Interviewer: The target is an exodeoxyribonuclease from Alphaproteobacteria: MGDLNVAPYESDVWSHKALLKIVSHTPVECAALEGLRRAGGWTDLMREMYPEPEPLFTWWSYRAADWRASNKGRRLDHVWTHPALAARARSLTVLKEARDWSRPSDHVPVIAHFDLSS

The starting design is a 67-residue minibinder: PRIRIIIVWGGRSFEFTFDEGVDDPIEFASEDDEEFLRELIEEIAKSSDSPEARRLVRYLRAFLRRR

The two are predicted to dock like this:
Amino acid sequence: MGDLNVAPYESDVWSHKALLKIVSHTPVECAALEGLRRAGGWTDLMREMYPEPEPLFTWWSYRAADWRASNKGRRLDHVWTHPALAARARSLTVLKEARDWSRPSDHVPVIAHFDLSS
Amino acid sequence: PRIRIIIVWGGRSFEFTFDEGVDDPIEFASEDDEEFLRELIEEIAKSSDSPEARRLVRYLRAFLRRR
Repeated sequence: MGDLNVAPYESDVWSHKALLKIVSHTPVECAALEGLRRAGGWTDLMREMYPEPEPLFTWWSYRAADWRASNKGRRLDHVWTHPALAARARSLTVLKEARDWSRPSDHVPVIAHFDLSS
Repeated sequence: PRIRIIIVWGGRSFEFTFDEGVDDPIEFASEDDEEFLRELIEEIAKSSDSPEARRLVRYLRAFLRRR
């Protein structure tokens, strides 16, 4: 769970004010997503490793002429983990370069690496 | 070493663990997912030279070769 295509925090969108009433960042959606995370006891690994206000956009519209220059993105993808696994995280990468691949998705991959060695 | 990798992409997720004992991965939902992972590995290698990225690429390539 956690794949509701919602950007829950102010730093998860390029402009909180501009997107406050837009699907994926409305108060109702943000509260619902955060409620699900807390109810399940999940850690939002992306924000644990890169706290606000750092941008962590995972999505840019296909309609942008230059997605990189304008950087009007949203964080619509999340890695929720049990806290014990989150404590083992070594790195997390938002692979923005995928946006420039030959057949790009409007979402980019998020890759988390954990060291489980004792 | 024992590692775990989680990849989330556009509503898809992939999760697998690499162990020195060479365990099989989590089964892919489709052959398209495996091909996508191969492409992803190559793009990571081209777009980053950080120690973390190099280790990730090495693990994923070794994993795919064992399949």

Where do they meet?

Designer: All structures and binding effects here are predicted by computation rather than measured. The binder's first strand pairs with the target backbone at V110, A112, F114 and L116. Its first helix meets target L95 and W101, and its second meets target I111 and H113.

Interviewer: With that as the template, our running best, what does E39R do?

Designer: Binder E39 has no stable contact, and predicted binding is essentially unchanged. Arginine hydrogen-bonds to the target's R103 backbone while binder I44 leaves target L95, possibly an even trade. The template stays.

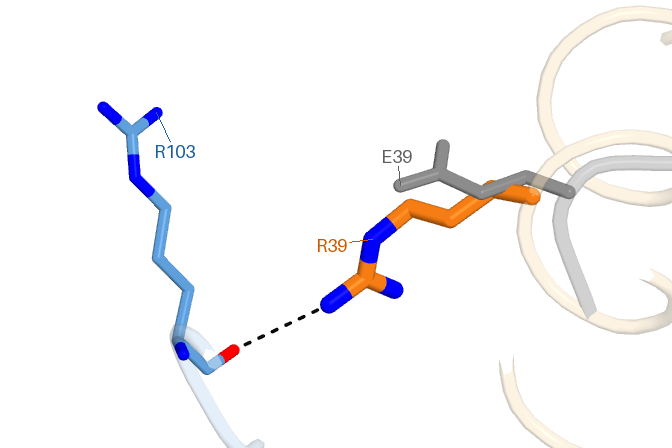
E39R near target R103, with the old binder overlaid on the new pose, the old side chain gray, the new orange and target residues blue. Throughout, dashed lines are the polar contacts of just the one model drawn; the text counts only contacts that most of the models share.

Interviewer: And P1S?

Designer: The loop proline only grazes target S117. The calculation has no preference, so P1 stays. Serine merely brushes target D115 and S117, probably too peripheral to matter.

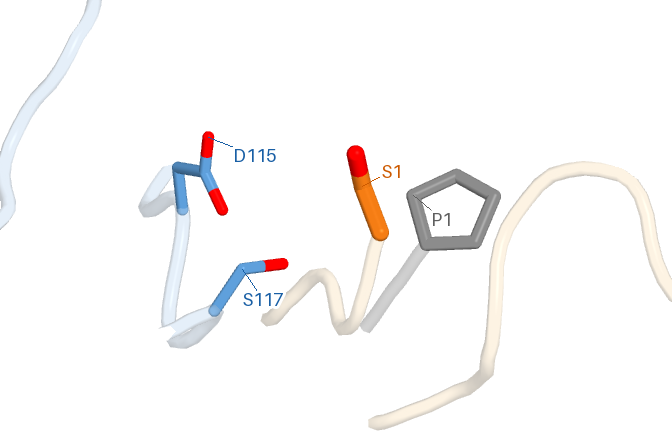
P1S beside target D115 and S117.

Interviewer: What about L40V with I44L, in the first helix?

Designer: Binder L40 rests against target W101, and I44 against target L95. The modelled interface improves, making this the template. V40 now meets target L95 and L44 target I111, while binder F36, E39 and E43 gain contacts with target P109, W101 and L95, respectively. The pair may seat the helix better on this hydrophobic patch.

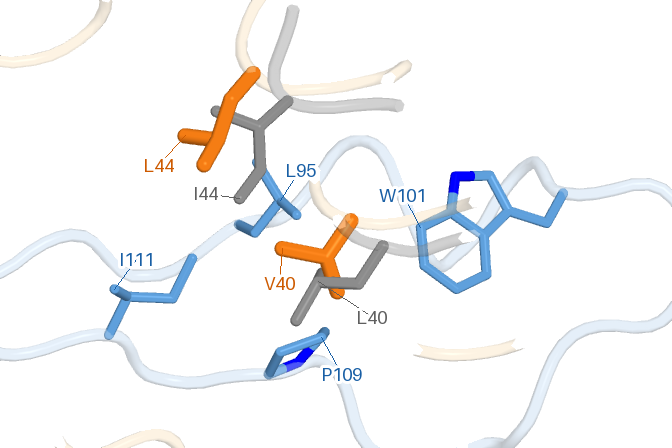
L40V and I44L with target L95, W101, P109 and I111.

Interviewer: R2V with G11K?

Designer: Binder R2 hydrogen-bonds to target L116 and S117, and loop residue G11 skims target D3. Predicted affinity holds about level, and neither substitution is kept. Valine preserves those bonds, presumably because they use the backbone, and lysine hardly engages D3.

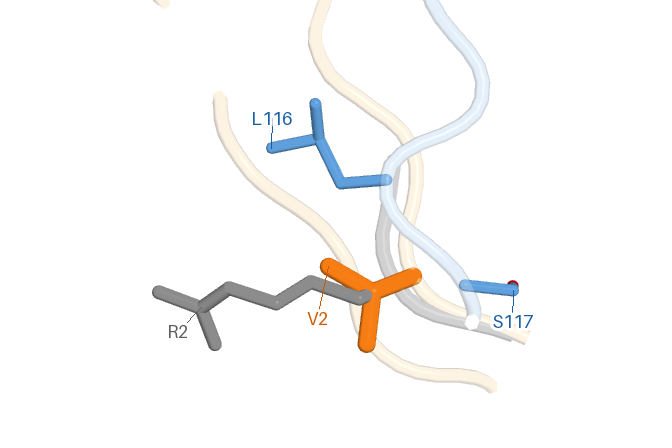
R2V beside target L116 and S117.

Interviewer: I5E with E43A?

Designer: Binder I5 lightly touches target residues 111 to 113, while E43 lies against target L95, E97 and W101, hydrogen-bonding to the tryptophan. This design underperforms in silico. E5 gains a hydrogen bond to target H113, but alanine retains only packing against W101. The lost helix contacts may outweigh the gain.

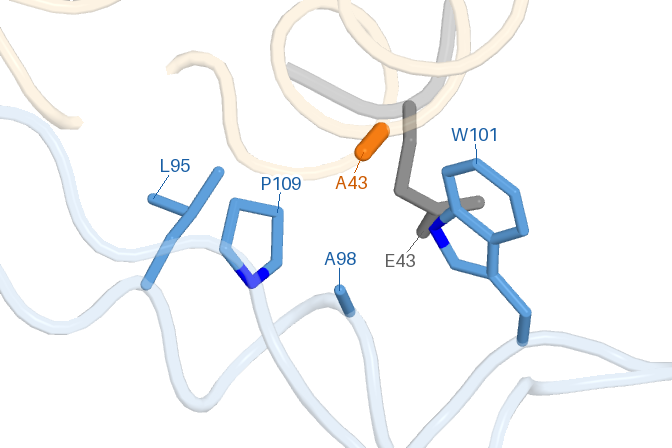
E43A with target L95, A98, W101 and P109, the old binder overlaid on the new pose.

Interviewer: I3R with L56I?

Designer: Binder I3, on the strand, grazes target H113 and F114, and L56, on the second helix, contacts target I111 and H113. Predicted affinity increases, and this becomes the template. R3 lies against H113 and forms a salt bridge with target D115, I56 keeps H113, and binder E52 gains a hydrogen bond to target S91. These polar links may explain it, although binder V40 and L44 lose their packing.

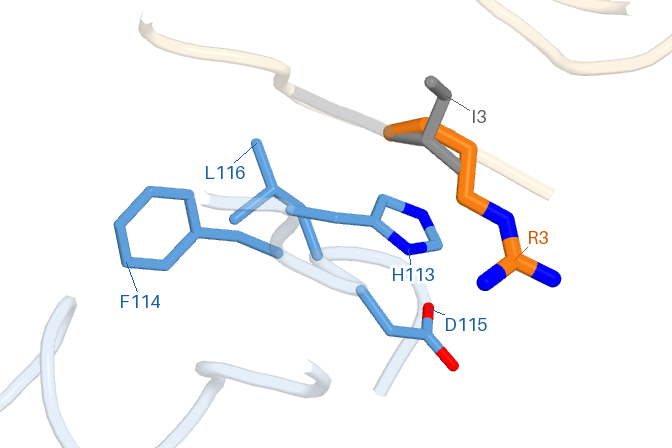
I3R with target H113, F114, D115 and L116.

Interviewer: What does E39R do on this template?

Designer: Binder E39 now rests on target W101. The substitution is favored by the calculation and joins the template. Arginine keeps that contact and hydrogen-bonds to the target's S102 backbone. It was neutral earlier, so the intervening substitutions may have positioned it to do both.

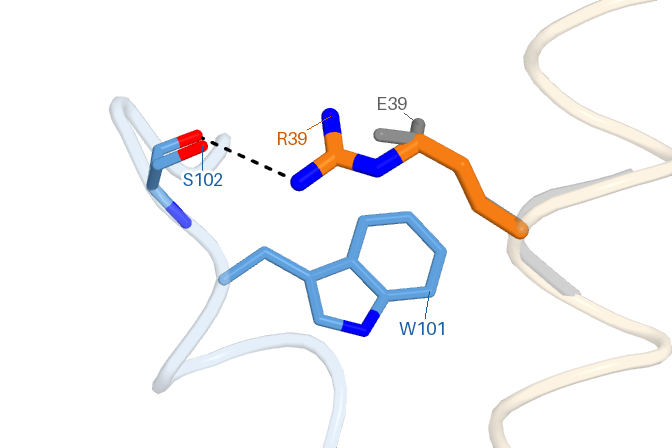
E39R beside target W101 and S102.

Interviewer: R4K with I7V, along the strand?

Designer: Binder R4 contacts target F114 and L116, and I7 contacts target I111. Predicted binding is greatly reduced. Those contacts persist and lysine adds target L85, though binder V8 leaves target G2. The contacts do not explain so large a drop.

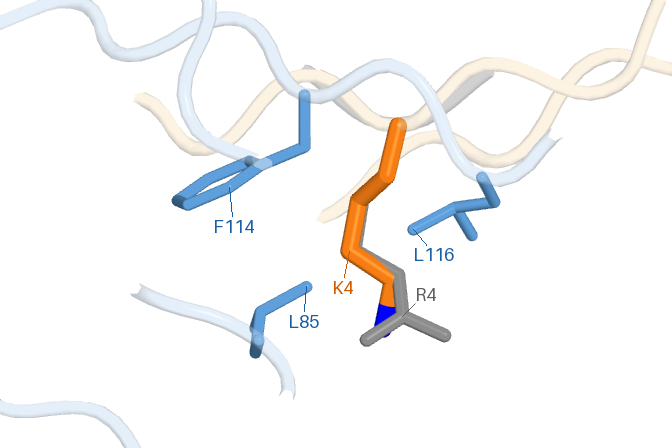
R4K with target L85, F114 and L116.

Interviewer: I5F with I6Y?

Designer: Binder I5 sits against target H113, and I6 against target M1 and F114. The modelled interface deteriorates sharply. F5 keeps H113 and Y6 trades M1 for target L85, but binder F36 and I56 lose target W101 and H113, respectively. The bulkier rings may displace the helices.

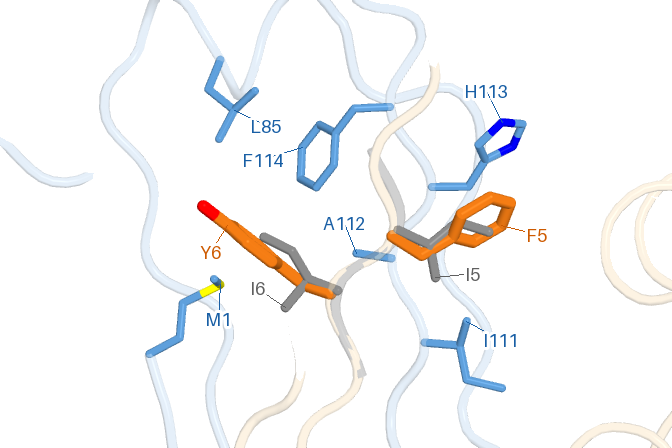
I5F and I6Y with target M1, L85, I111, A112, H113 and F114.

Interviewer: I5M with E52D?

Designer: Binder I5 touches target H113. E52, on the second helix, forms a salt bridge with target R90 and hydrogen-bonds to target S91 and H113. Predicted affinity decreases steeply. Methionine only brushes target A112, and aspartate keeps the bridge but neither hydrogen bond. It may be too short, though either substitution could be responsible.

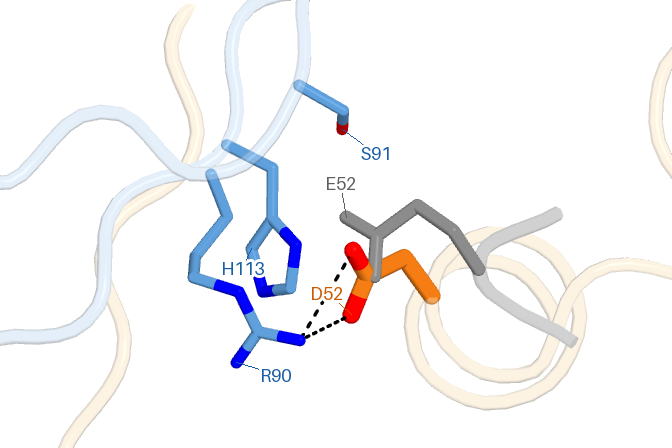
E52D with target R90, S91 and H113.

Interviewer: R4M with I6M?

Designer: Both old residues contact target F114, with R4 also on target L116 and I6 on target M1. Predicted binding is about unchanged, so the template stands. The methionines lose M1 but preserve the rest, including backbone pairing, suggesting that flexible hydrophobic chains suffice here.

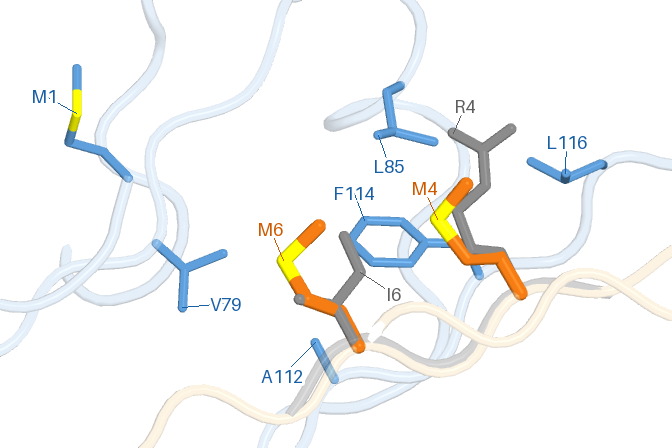
R4M and I6M with target M1, V79, L85, A112, F114 and L116.

Interviewer: R3L with E43K?

Designer: Binder R3 hydrogen-bonds to target H113, and E43 to target W101. The pair is strongly disfavored by the calculation. Both new residues touch those partners without hydrogen-bonding, K43 leaves target L95 and E97, and binder E52 loses its bond to target S91. Those losses plausibly add up.

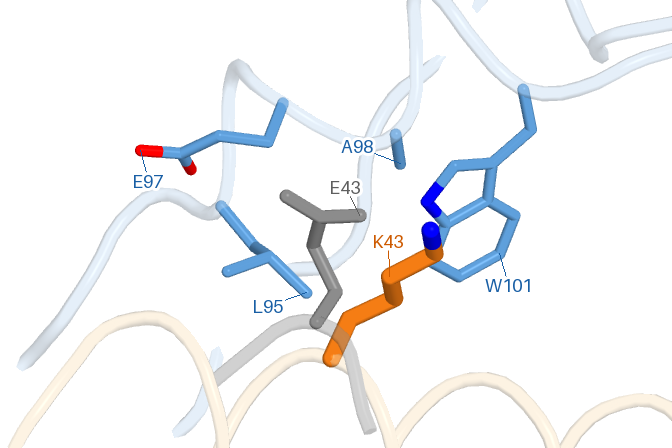
E43K with target L95, E97, A98 and W101.

Interviewer: And E43T alone?

Designer: Besides bonding to target W101, binder E43 touches target L95 and the similarly charged E97. The design performs comparably in silico, and E43 stays. Threonine retains the hydrogen bond and both other partners, which suggests that these matter more than charge.

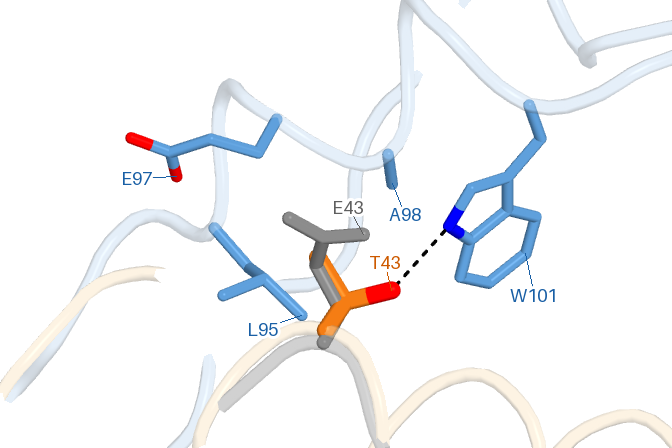
E43T with target L95, E97, A98 and W101.

Interviewer: W9Q with F28Y?

Designer: Binder W9 covers target S105, V108 and P109 and bonds to the target's H107 backbone, while loop residue F28 has no lasting contact. Predicted affinity decreases. Glutamine keeps the bond and P109 but loses S105 and V108, and Y28 stays unengaged. The broad tryptophan ring is probably missed.

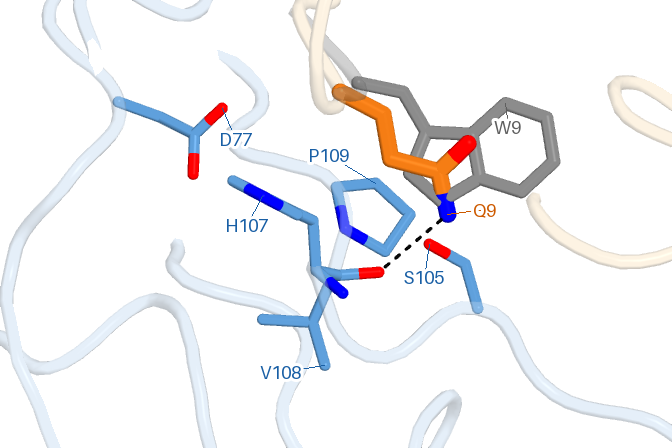
W9Q with target D77, S105, H107, V108 and P109.

Interviewer: K46A with R55S, one in each helix?

Designer: Binder K46 has no stable partner, and R55 sits near the positive target R90. This design underperforms by a wide margin in silico. A46 remains unengaged and S55 touches target H113, but binder E52 loses its bonds to target S91 and H113. R55 may help position E52 despite the apparent repulsion.

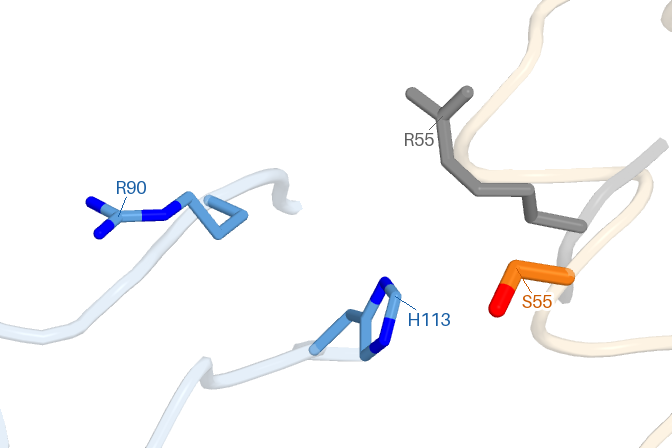
R55S beside target R90 and H113.

Interviewer: R3Y with E52S?

Designer: Both old residues hydrogen-bond to target H113, and E52 also engages target R90 and S91. Predicted binding is reduced. Tyrosine lies against target H113 and D115, while serine keeps only the H113 bond. A thinner polar network is a likely cause.

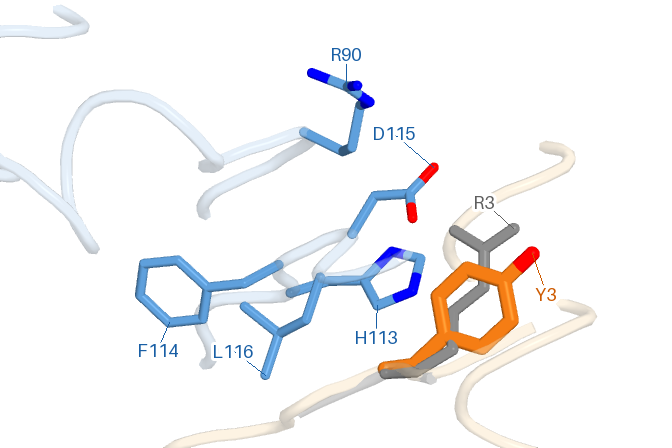
R3Y with target R90, H113, F114, D115 and L116.

Interviewer: V40K?

Designer: Binder V40 loosely touches target L95, W101, P109 and I111. The modelled interface deteriorates severely. Lysine just skims target W101 and S105, and binder W9 loses S105 and its bond to target H107. A long, charged chain probably fits this hydrophobic patch poorly.

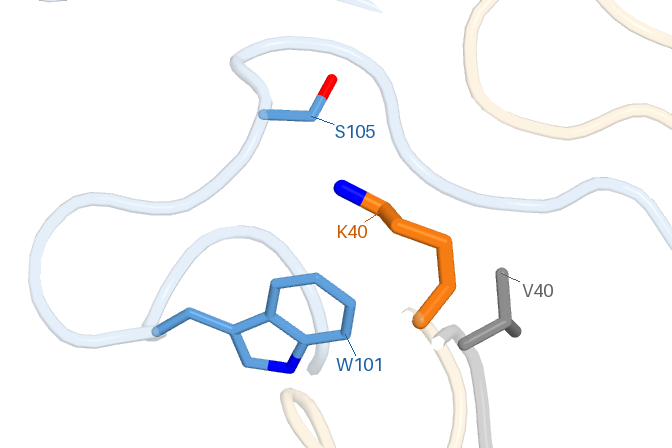
V40K near target W101 and S105, the old binder overlaid on the new pose.

Interviewer: Which design comes out best overall?

Designer: The template carrying I3R, E39R, L40V, I44L and L56I far outperforms the start in silico, with a confidently predicted interface: PRRRIIIVWGGRSFEFTFDEGVDDPIEFASEDDEEFLRRVIEELAKSSDSPEARRIVRYLRAFLRRR

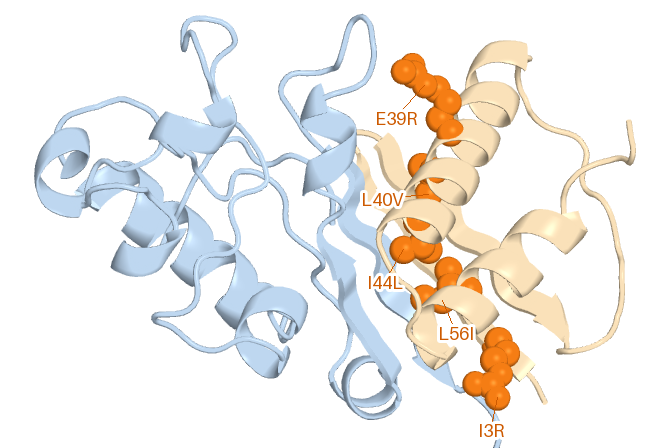
The final complex, with the target pale blue, the binder pale orange and side chains that differ from the start as orange spheres.

Interviewer: What does this target want from a binder?

Designer: The predictions favor a strand paired along target V110 to L116. Binder positions 2, 4 and 6 accept some variety, while the preferred strand has arginine at 3 for target H113, isoleucines at 5 and 7, and tryptophan at 9 against target P109.

Around target L95 and W101, they favor binder F36, arginine at 39, a small hydrophobic residue at 40, and a hydrogen-bonding glutamate or threonine at 43. On the second helix, they favor E52 reaching target R90, S91 and H113, with binder R55 and I56 nearby.

They disfavor lysine at 40. Designs with aromatics at both 5 and 6, or shorter side chains at 7, 9, 52 or 55, also fare worse, though those warnings come from paired substitutions whose separate effects are unknown.